Engineer: Which surface of the target does this binder cover?

Analyst: The target is a putative endolysin, and the 85-residue minibinder covers one of its helices, with exposed tryptophan, leucine and aspartate side chains, along with neighbouring loops that mix nonpolar and basic residues. Every structure and binding effect here is computed rather than measured.

Engineer: The target sequence is: MEERKSTDFLIIHCAATKSTMDIGLNEIRRWHLDLGWRDVGYHYIIRRNGEVELGRSIKDTGSHARGYNHKSLGLCMVGGMAEDNSAENNFTDQQWTALLDLVQQLKTNYPGAEIIGHNEISTKECPSFDVQKWKEDNL

The starting binder is: QNPYFNVDLENSSASEILSAFIELIRYLREKFGLEEGEQFTSEESREALLEAYEAVKKEFGGSTDPAYQELIDYMENLLNAIFFQ

Folding the sequences together gives this model.
Amino acid sequence: MEERKSTDFLIIHCAATKSTMDIGLNEIRRWHLDLGWRDVGYHYIIRRNGEVELGRSIKDTGSHARGYNHKSLGLCMVGGMAEDNSAENNFTDQQWTALLDLVQQLKTNYPGAEIIGHNEISTKECPSFDVQKWKEDNL
Amino acid sequence: QNPYFNVDLENSSASEILSAFIELIRYLREKFGLEEGEQFTSEESREALLEAYEAVKKEFGGSTDPAYQELIDYMENLLNAIFFQ
């Protein structure tokens, strides 16, 4: 894998999973391998219980946001889909606490990094919430 | 048409169908020159993947065999990873 060239963005994703799916890194890595990727595309995964798992090495370019991979870190929240497969903000209190802590830690290491949602740079609904509004309310 | 999803659903195991679906994904990536981590953007890819999924659901959505329900769930997980993540 190529080394990541810079950290201009922290990009927040969801796993596109229902609130009843208690999965994490092992499941997401398997899906990405079956898509033909060499490893999980995200650098961090936040499980529904708030546990943060280390995915792809932070030194490596991720596979999570077309045109942004070489200049970003990918943070994935498990959830984000309703039972009818529509976008749903269904993340747990533990996940919100973990996301805030992780983002604050990463901003210390990368003070110039912009925090954005995948839906701000694509046509996708991922991560099923308004990241800019979340930043206004929490940061 | 999808030239690589010619699996005989009535006479195939869940694992054979999943392998064929994964090969369809990899065929479409090669056909459109997608590098690792690039998203499917063509309507042809979207239609081919969704048609395969709907065909499997039509054949096995009423099945009581857990292997086919697991297949359908796993195909849905892959499609959500492709189109939603």
């Amino acid at each position: 894998m190529e080394e990541r060239k810079s950290t201009d963005f922290l990009i927040i994703h969801c796993a596109a999973t229902k609130s009843t799916m208690d999965i994490g890194l092992n499941e997401i890595r398997r899906w990405h391998l079956d898509l033909g990727w060499r490893d999980v595309g995200y650098h961090y995964i936040i499980r529904r219980n708030g546990e943060v798992e280390l995915g792809r090495s932070i030194k490596d370019t991720g596979s999570h946001a077309r045109g942004y991979n070489h200049k970003s870190l990918g943070l994935c929240m498990v959830g984000g889909m309703a039972e009818d497969n529509s976008a749903e903000n269904n993340f747990t209190d533990q996940q919100w606490t973990a996301l805030l802590d992780l983002v604050q830690q990463l901003k210390t290491n990368y003070p110039g990094a912009e925090i954005i949602g995948h839906n701000e740079i694509s046509t996708k609904e991922c991560p099923s919430f308004d990241v800019q509004k979340w930043k206004e309310d929490n940061l | 048409q999808n030239p690589y999803f010619n699996v005989d659903l009535e006479n195939s195991s869940a694992s054979e169908i999943l392998s064929a679906f994964i090969e369809l994904i990899r065929y479409l990536r090669e056909k459109f020159g997608l590098e690792e981590g690039e998203q499917f953007t063509s309507e042809e890819s979207r239609e081919a993947l969704l048609e395969a999924y709907e065909a499997v659901k039509k054949e096995f959505g009423g099945s009581t065999d857990p292997a086919y329900q697991e297949l359908i769930d796993y195909m849905e997980n892959l499609l959500n990873a492709i189109f939603f993540q």

What does p.Phe83Asp, in the binder's third helix, do?

Analyst: It is expected to reduce affinity greatly. Both side chains only graze target Lys124. Elsewhere, binder Leu78 gains packing on target Leu35, and binder Tyr74 stops packing on target Asp34. These small shifts don't explain so large a loss.

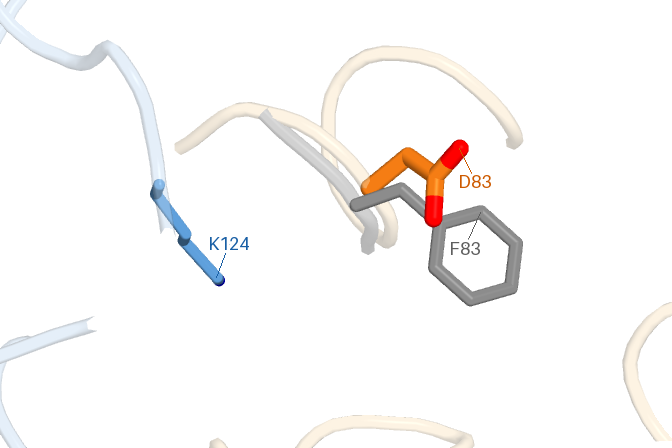
Binder mutation p.Phe83Asp is shown near target Lys124, with the old side chain gray, the new one orange and the target blue. Only one of the repeated predictions is pictured each time, with dashes for its possible hydrogen bonds; a bond that most other predictions lack is treated as absent in the text.

Engineer: What about p.Glu36Lys in a loop, with p.Tyr74Phe in helix 3?

Analyst: A sharp reduction in affinity is expected. Binder Glu36 forms salt bridges with target Arg38 and Arg56, while binder Tyr74 hydrogen-bonds to target Asp34. The variant cannot be placed reliably. Lysine might repel the arginines, and phenylalanine lacks the hydroxyl, but their effects can't be separated.

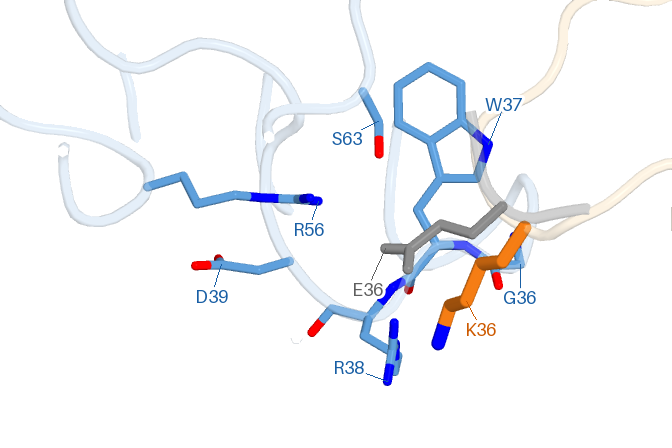
The variant is overlaid on the earlier pose to show p.Glu36Lys near target Trp37, Arg38 and Arg56.

Engineer: And p.Ile25Tyr in helix 1, with the loop mutation p.Glu38Ala?

Analyst: Together they are expected to reduce affinity severely. Binder Tyr25 keeps isoleucine's contact with target Leu35 and adds a hydrogen bond to target Trp37, but alanine gives up the packing and salt bridge with target Arg66. Either the lost charge or the added bulk could be responsible.

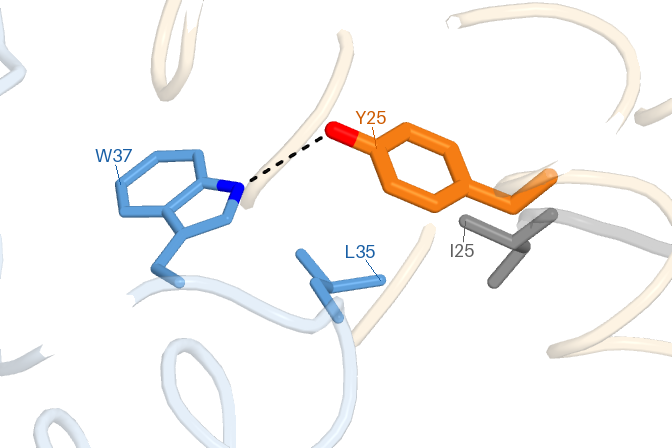
Here p.Ile25Tyr appears beside target Leu35 and Trp37.

Engineer: How does p.Glu76Gln in helix 3 fare?

Analyst: Predicted affinity is essentially unchanged. Glutamine keeps the hydrogen bond to target Asn85 and loses the salt bridge with target Lys18, suggesting that this charge pair contributes little. The mutation isn't kept.

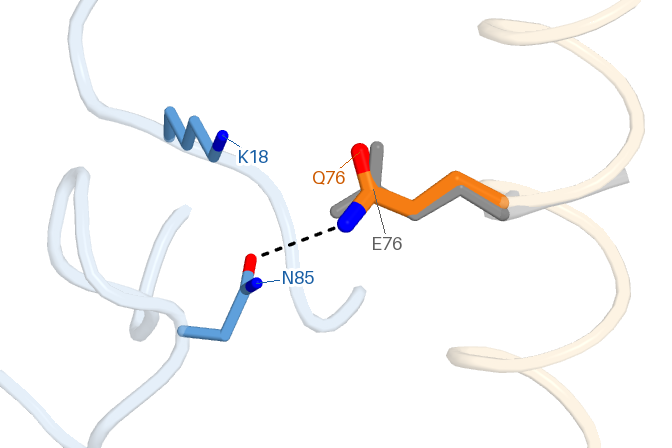
Target Lys18 and Asn85 are drawn with p.Glu76Gln.

Engineer: Further along that helix, what does p.Ile82Phe do?

Analyst: Affinity is expected to fall steeply. Either residue rests against target Leu35 and hydrogen-bonds through its backbone to target Lys124. However, binder Glu38 loses its salt bridge with target Arg66, so the larger ring may shift how the binder sits.

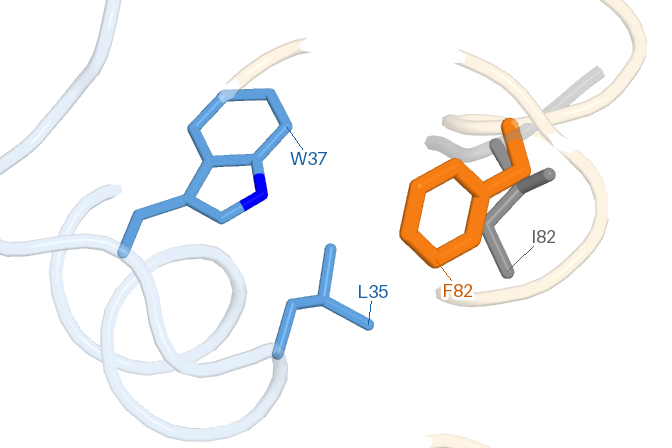
This view shows p.Ile82Phe with target Leu35 and Trp37.

Engineer: And next door, p.Phe83Gln?

Analyst: It is expected to reduce affinity greatly. Glutamine, like phenylalanine, hardly reaches target Lys124. Since neutral and acidic replacements both fare badly, the ring may support the binder's own structure, though the interface contacts can't establish that.

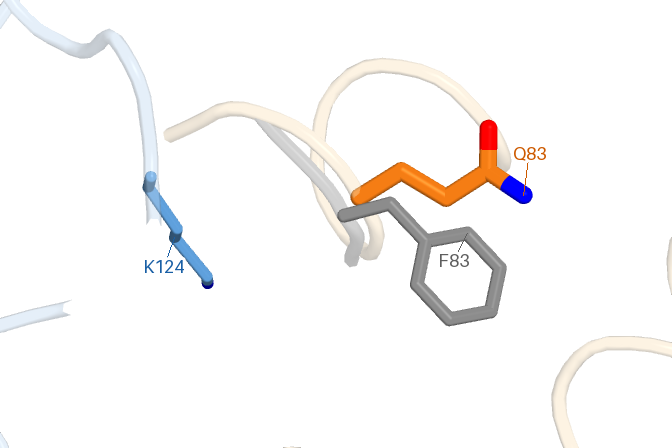
Target Lys124 is shown near p.Phe83Gln.

Engineer: What happens with p.Phe84Ile, at the end of helix 3?

Analyst: A large drop in affinity is expected. Binder Phe84 lies against target Cys14, Ala16, Met81, Ala87, Glu125 and Cys126; of these, isoleucine reaches only Ala16 and Met81. Binder Glu76 also loses its bonds to target Lys18 and Asn85.

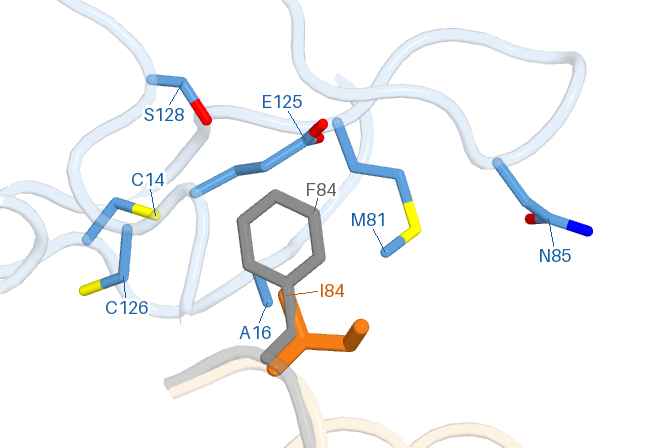
The close-up of p.Phe84Ile includes target Cys14, Ala16, Met81 and Cys126.

Engineer: And p.Phe84Val?

Analyst: This too is expected to reduce affinity sharply. Valine keeps the same remnant of packing, binder Glu76 again loses its bonds, and binder Asn80 leaves target Met81. Valine and isoleucine both branch close to the backbone, which may suit this helical position poorly.

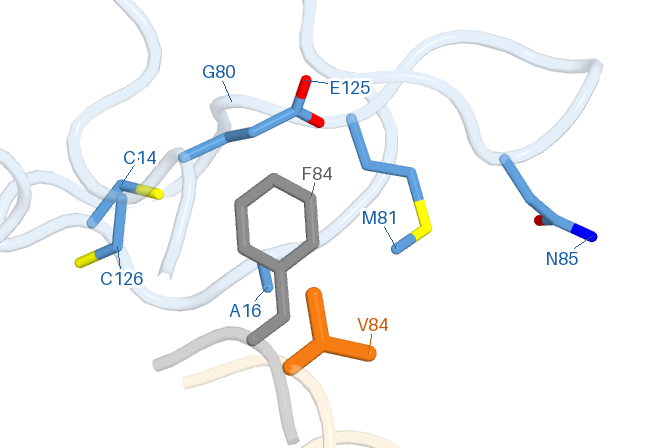
Here p.Phe84Val is drawn with target Cys14, Ala16, Met81 and Cys126.

Engineer: What about pairing p.Tyr74Ile and p.Asn77Leu in helix 3?

Analyst: The pair is expected to reduce affinity severely. Both original residues lean on target Trp31, and the tyrosine also contacts target Arg30 and Asp34. The variant's placement is too uncertain to say what replaces those contacts.

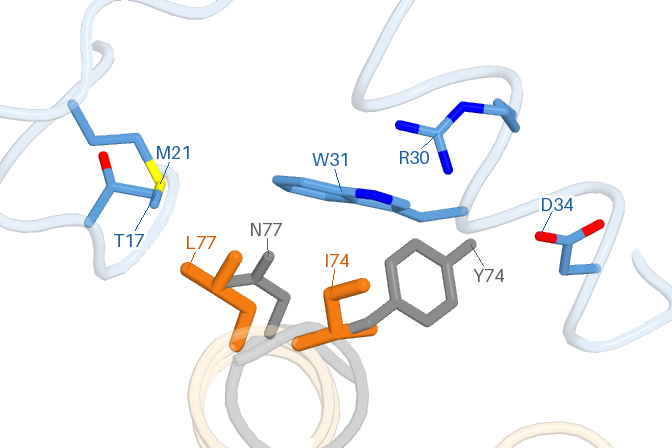
Both p.Tyr74Ile and p.Asn77Leu appear with target Met21, Arg30, Trp31 and Asp34.

Engineer: And p.Asn77Leu alone?

Analyst: Reduced affinity is expected, though less drastically than for the pair. Leucine retains asparagine's packing on target Trp31 and also reaches target Met21. That looks like a reasonable nonpolar match, so the contacts leave the loss unexplained.

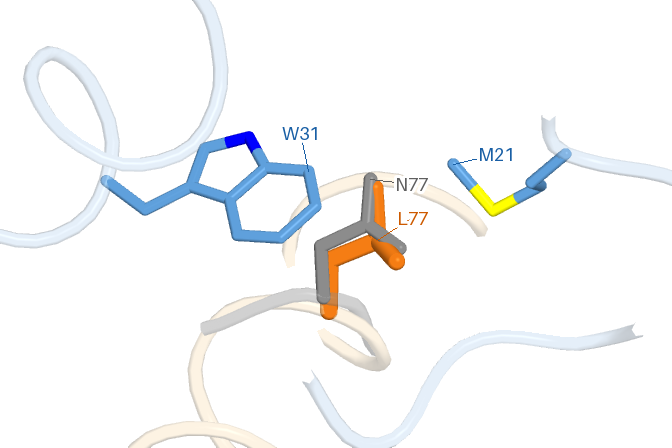
Target Met21 and Trp31 accompany p.Asn77Leu.

Engineer: How about p.Asn77Trp with p.Asn80Gln, a helical turn apart?

Analyst: Expected affinity falls a long way. The old contacts with target Trp31 and Met81 persist, while tryptophan adds packing on target Met21 and glutamine a hydrogen bond to target Asn85. The larger residues may be awkward to accommodate, but neither can be singled out.

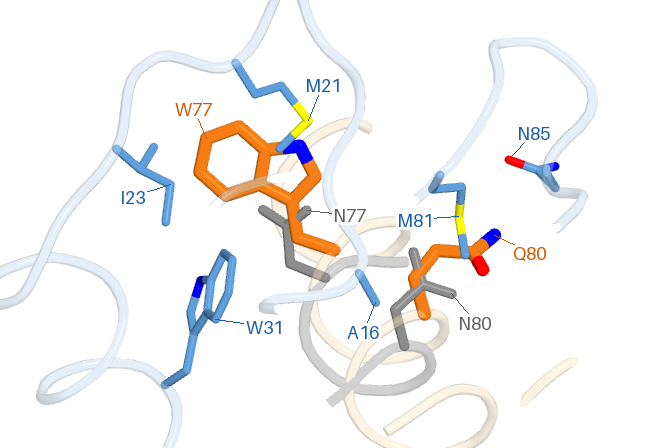
This view shows p.Asn77Trp and p.Asn80Gln with target Met21, Trp31, Met81 and Asn85.

Engineer: Back in the loop, what does p.Glu36Asp do?

Analyst: It is expected to enhance affinity, making this the best design so far. Aspartate keeps the packing on target Trp37 and both the salt bridge to target Arg38 and the hydrogen bond to its backbone, but loses target Arg56. Binder Arg26 now packs on target Gly36, binder Arg29 hydrogen-bonds to that glycine's backbone, and binder Leu78 meets target Leu35. The shorter acid may let the binder settle closer.

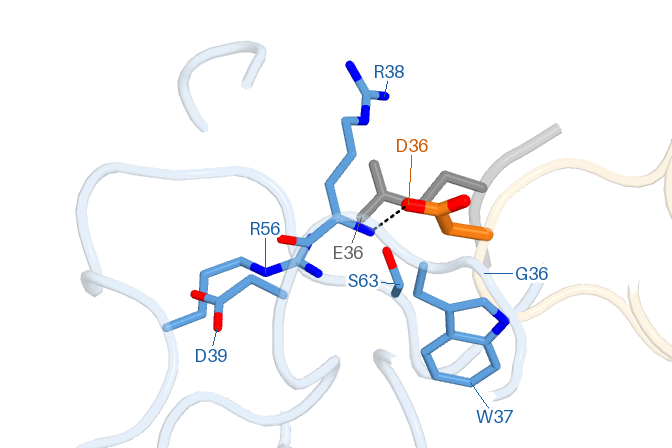
Here p.Glu36Asp is shown with target Gly36, Trp37, Arg38 and Arg56.

Engineer: On that background, what about the loop mutation p.Asn6Pro?

Analyst: No appreciable change in affinity is expected. Neither residue makes lasting contact with the target, although binder Asp36 loses its salt bridge with target Arg38 in this variant. The proline isn't carried forward.

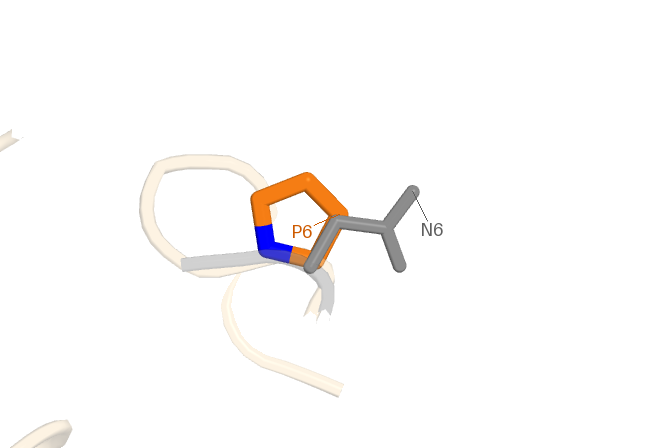
The site of p.Asn6Pro is shown, with no target residue near enough to draw.

Engineer: And p.Leu24Ala in helix 1, with p.Gln39Glu in the loop?

Analyst: Enhanced affinity is expected, and both mutations join Asp36 in the best design so far. Binder position 24 has no stable target contact before or after. Binder Glu39 lies against target Lys124 as glutamine does, and binder Arg26 gains packing on target Asp34. An acid near lysine is plausibly favorable, but no salt bridge appears, and either mutation could account for the gain.

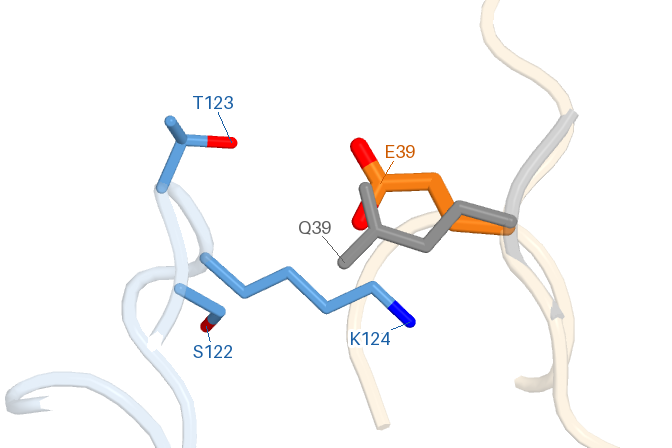
Target Ser122, Thr123 and Lys124 are drawn beside p.Gln39Glu.

Engineer: What follows from p.Arg29Tyr in helix 1 and p.Gly37Ala in the loop?

Analyst: They are expected to reduce affinity. Arginine's hydrogen bond to the backbone of target Gly36 disappears, and tyrosine merely brushes target Leu35 and Trp37. Binder position 37 skims the target either way. The missing bond could matter, as could the loss of glycine's flexibility.

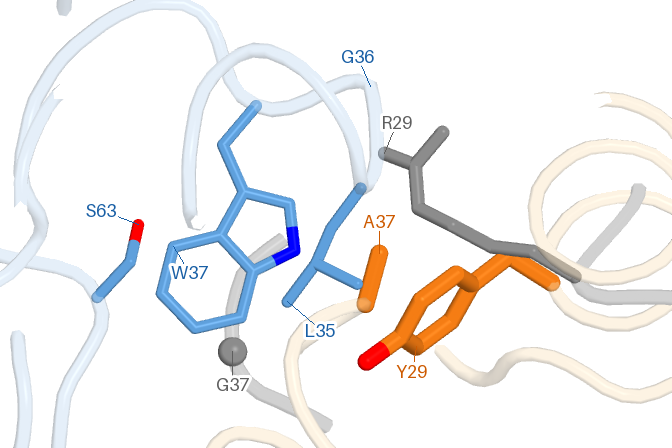
Both p.Arg29Tyr and p.Gly37Ala appear near target Leu35, Gly36, Trp37 and Ser63.

Engineer: How does p.Tyr74Ile fare by itself?

Analyst: Affinity is expected to decline. In the best design so far, binder Tyr74 hydrogen-bonds to target Arg30 and Asp34 and rests on target Trp31. Isoleucine, with neither ring nor hydroxyl, holds none of these. A new salt bridge between binder Glu39 and target Lys124 apparently doesn't compensate.

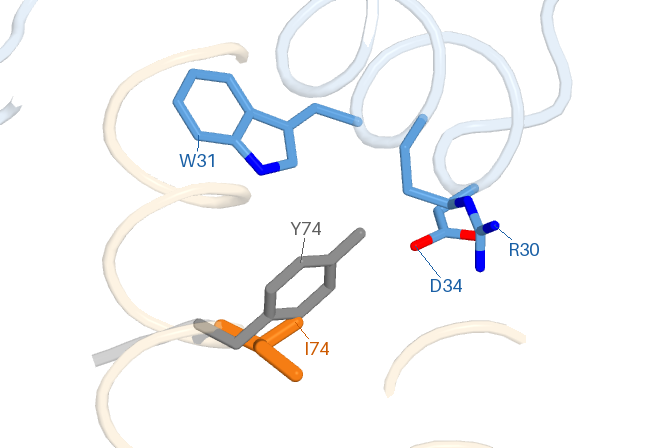
The close-up of p.Tyr74Ile includes target Arg30, Trp31 and Asp34.

Engineer: What about p.Asn80Met with p.Ala81Leu in helix 3?

Analyst: A large reduction in affinity is expected. Methionine retains asparagine's contact with target Met81. Where alanine scarcely meets target Leu35, leucine presses against target Trp31, His32 and Leu35. Meanwhile, binder Leu78 loses target Leu35, and the backbone of binder Gln85 loses its hydrogen bond to target His118. The added bulk may displace its neighbours.

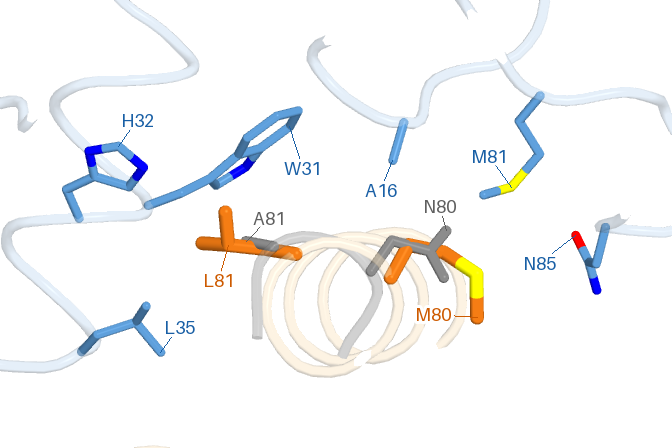
Here p.Asn80Met and p.Ala81Leu are drawn with target Trp31, His32, Leu35 and Met81.

Engineer: And p.Ile25Met in helix 1, with p.Asp36Trp in the loop?

Analyst: These are expected to reduce affinity greatly. Methionine preserves the packing on target Leu35. Tryptophan lies against target Gly36 and Trp37 but lacks aspartate's hydrogen bond to the backbone of target Arg38, and binder Arg26 and Arg29 both lose target Gly36. Replacing the small acid is a plausible cause, though it isn't isolated here.

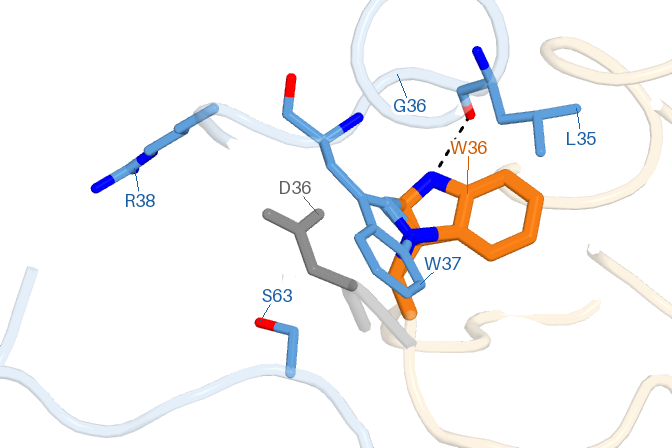
This view shows p.Asp36Trp beside target Gly36, Trp37 and Arg38.

Engineer: What does p.Phe84Arg do at the end of helix 3?

Analyst: Affinity is expected to stay about level, and the mutation isn't kept. Arginine trades all of phenylalanine's packing for a hydrogen bond to the backbone of target Asn85. Binder Glu76 loses its bonds, and binder Gln85 loses target His118. The contacts don't explain this tolerance, which suggests that lost packing alone doesn't account for the isoleucine and valine results.

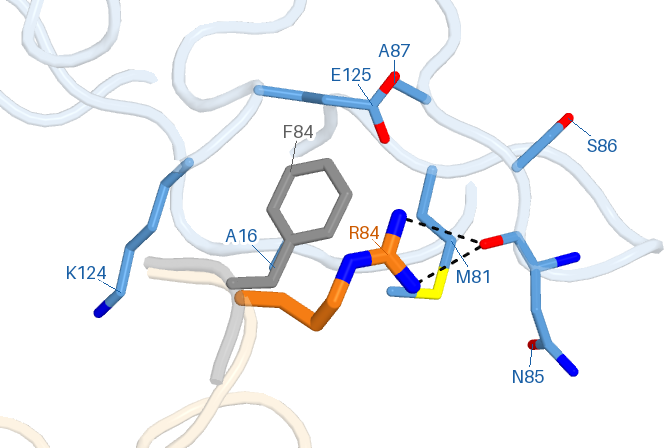
Target Ala16, Met81, Asn85 and Glu125 are shown around p.Phe84Arg.

Engineer: Which design is best overall?

Analyst: The one carrying p.Leu24Ala, p.Glu36Asp and p.Gln39Glu, which together are expected to enhance affinity over the start. Its sequence is: QNPYFNVDLENSSASEILSAFIEAIRYLREKFGLEDGEEFTSEESREALLEAYEAVKKEFGGSTDPAYQELIDYMENLLNAIFFQ

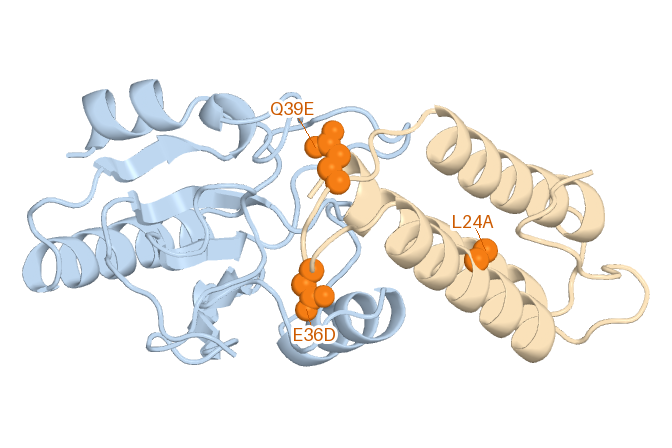
The final complex has the target in pale blue, the binder in pale orange and the side chains that differ from the start as orange spheres.

Engineer: So what does this target want from a binder?

Analyst: The predictions favor an acidic binder loop facing the target's basic residues. The clearest preference is for a short acid, Asp36, beside target Trp37 and Arg38. Binder Glu38 faces target Arg66 and binder Glu39 faces target Lys124, though their support, like that for binder Ala24, comes from paired mutations.

Around target Trp31 and Leu35, the favored design uses the binder's aliphatic Ile25, Leu78 and Ile82, with Tyr74 supplying both a ring and a hydroxyl. Binder Arg26 and Arg29 hydrogen-bond to the target's backbone, and binder Gln85 to target Ala15, His32 and Tyr42. The predictions also favor keeping binder Phe83, despite its slight contact, and either phenylalanine or arginine at binder position 84, while the charge on binder Glu76 looks dispensable.

On the binder, they disfavor aspartate or glutamine at 83, isoleucine or valine at 84, phenylalanine at 82, isoleucine at 74 and leucine at 77. Paired mutations also caution against lysine or tryptophan at 36 and extra bulk at 80 and 81. On this surface, a larger side chain can add contacts and still lower predicted affinity.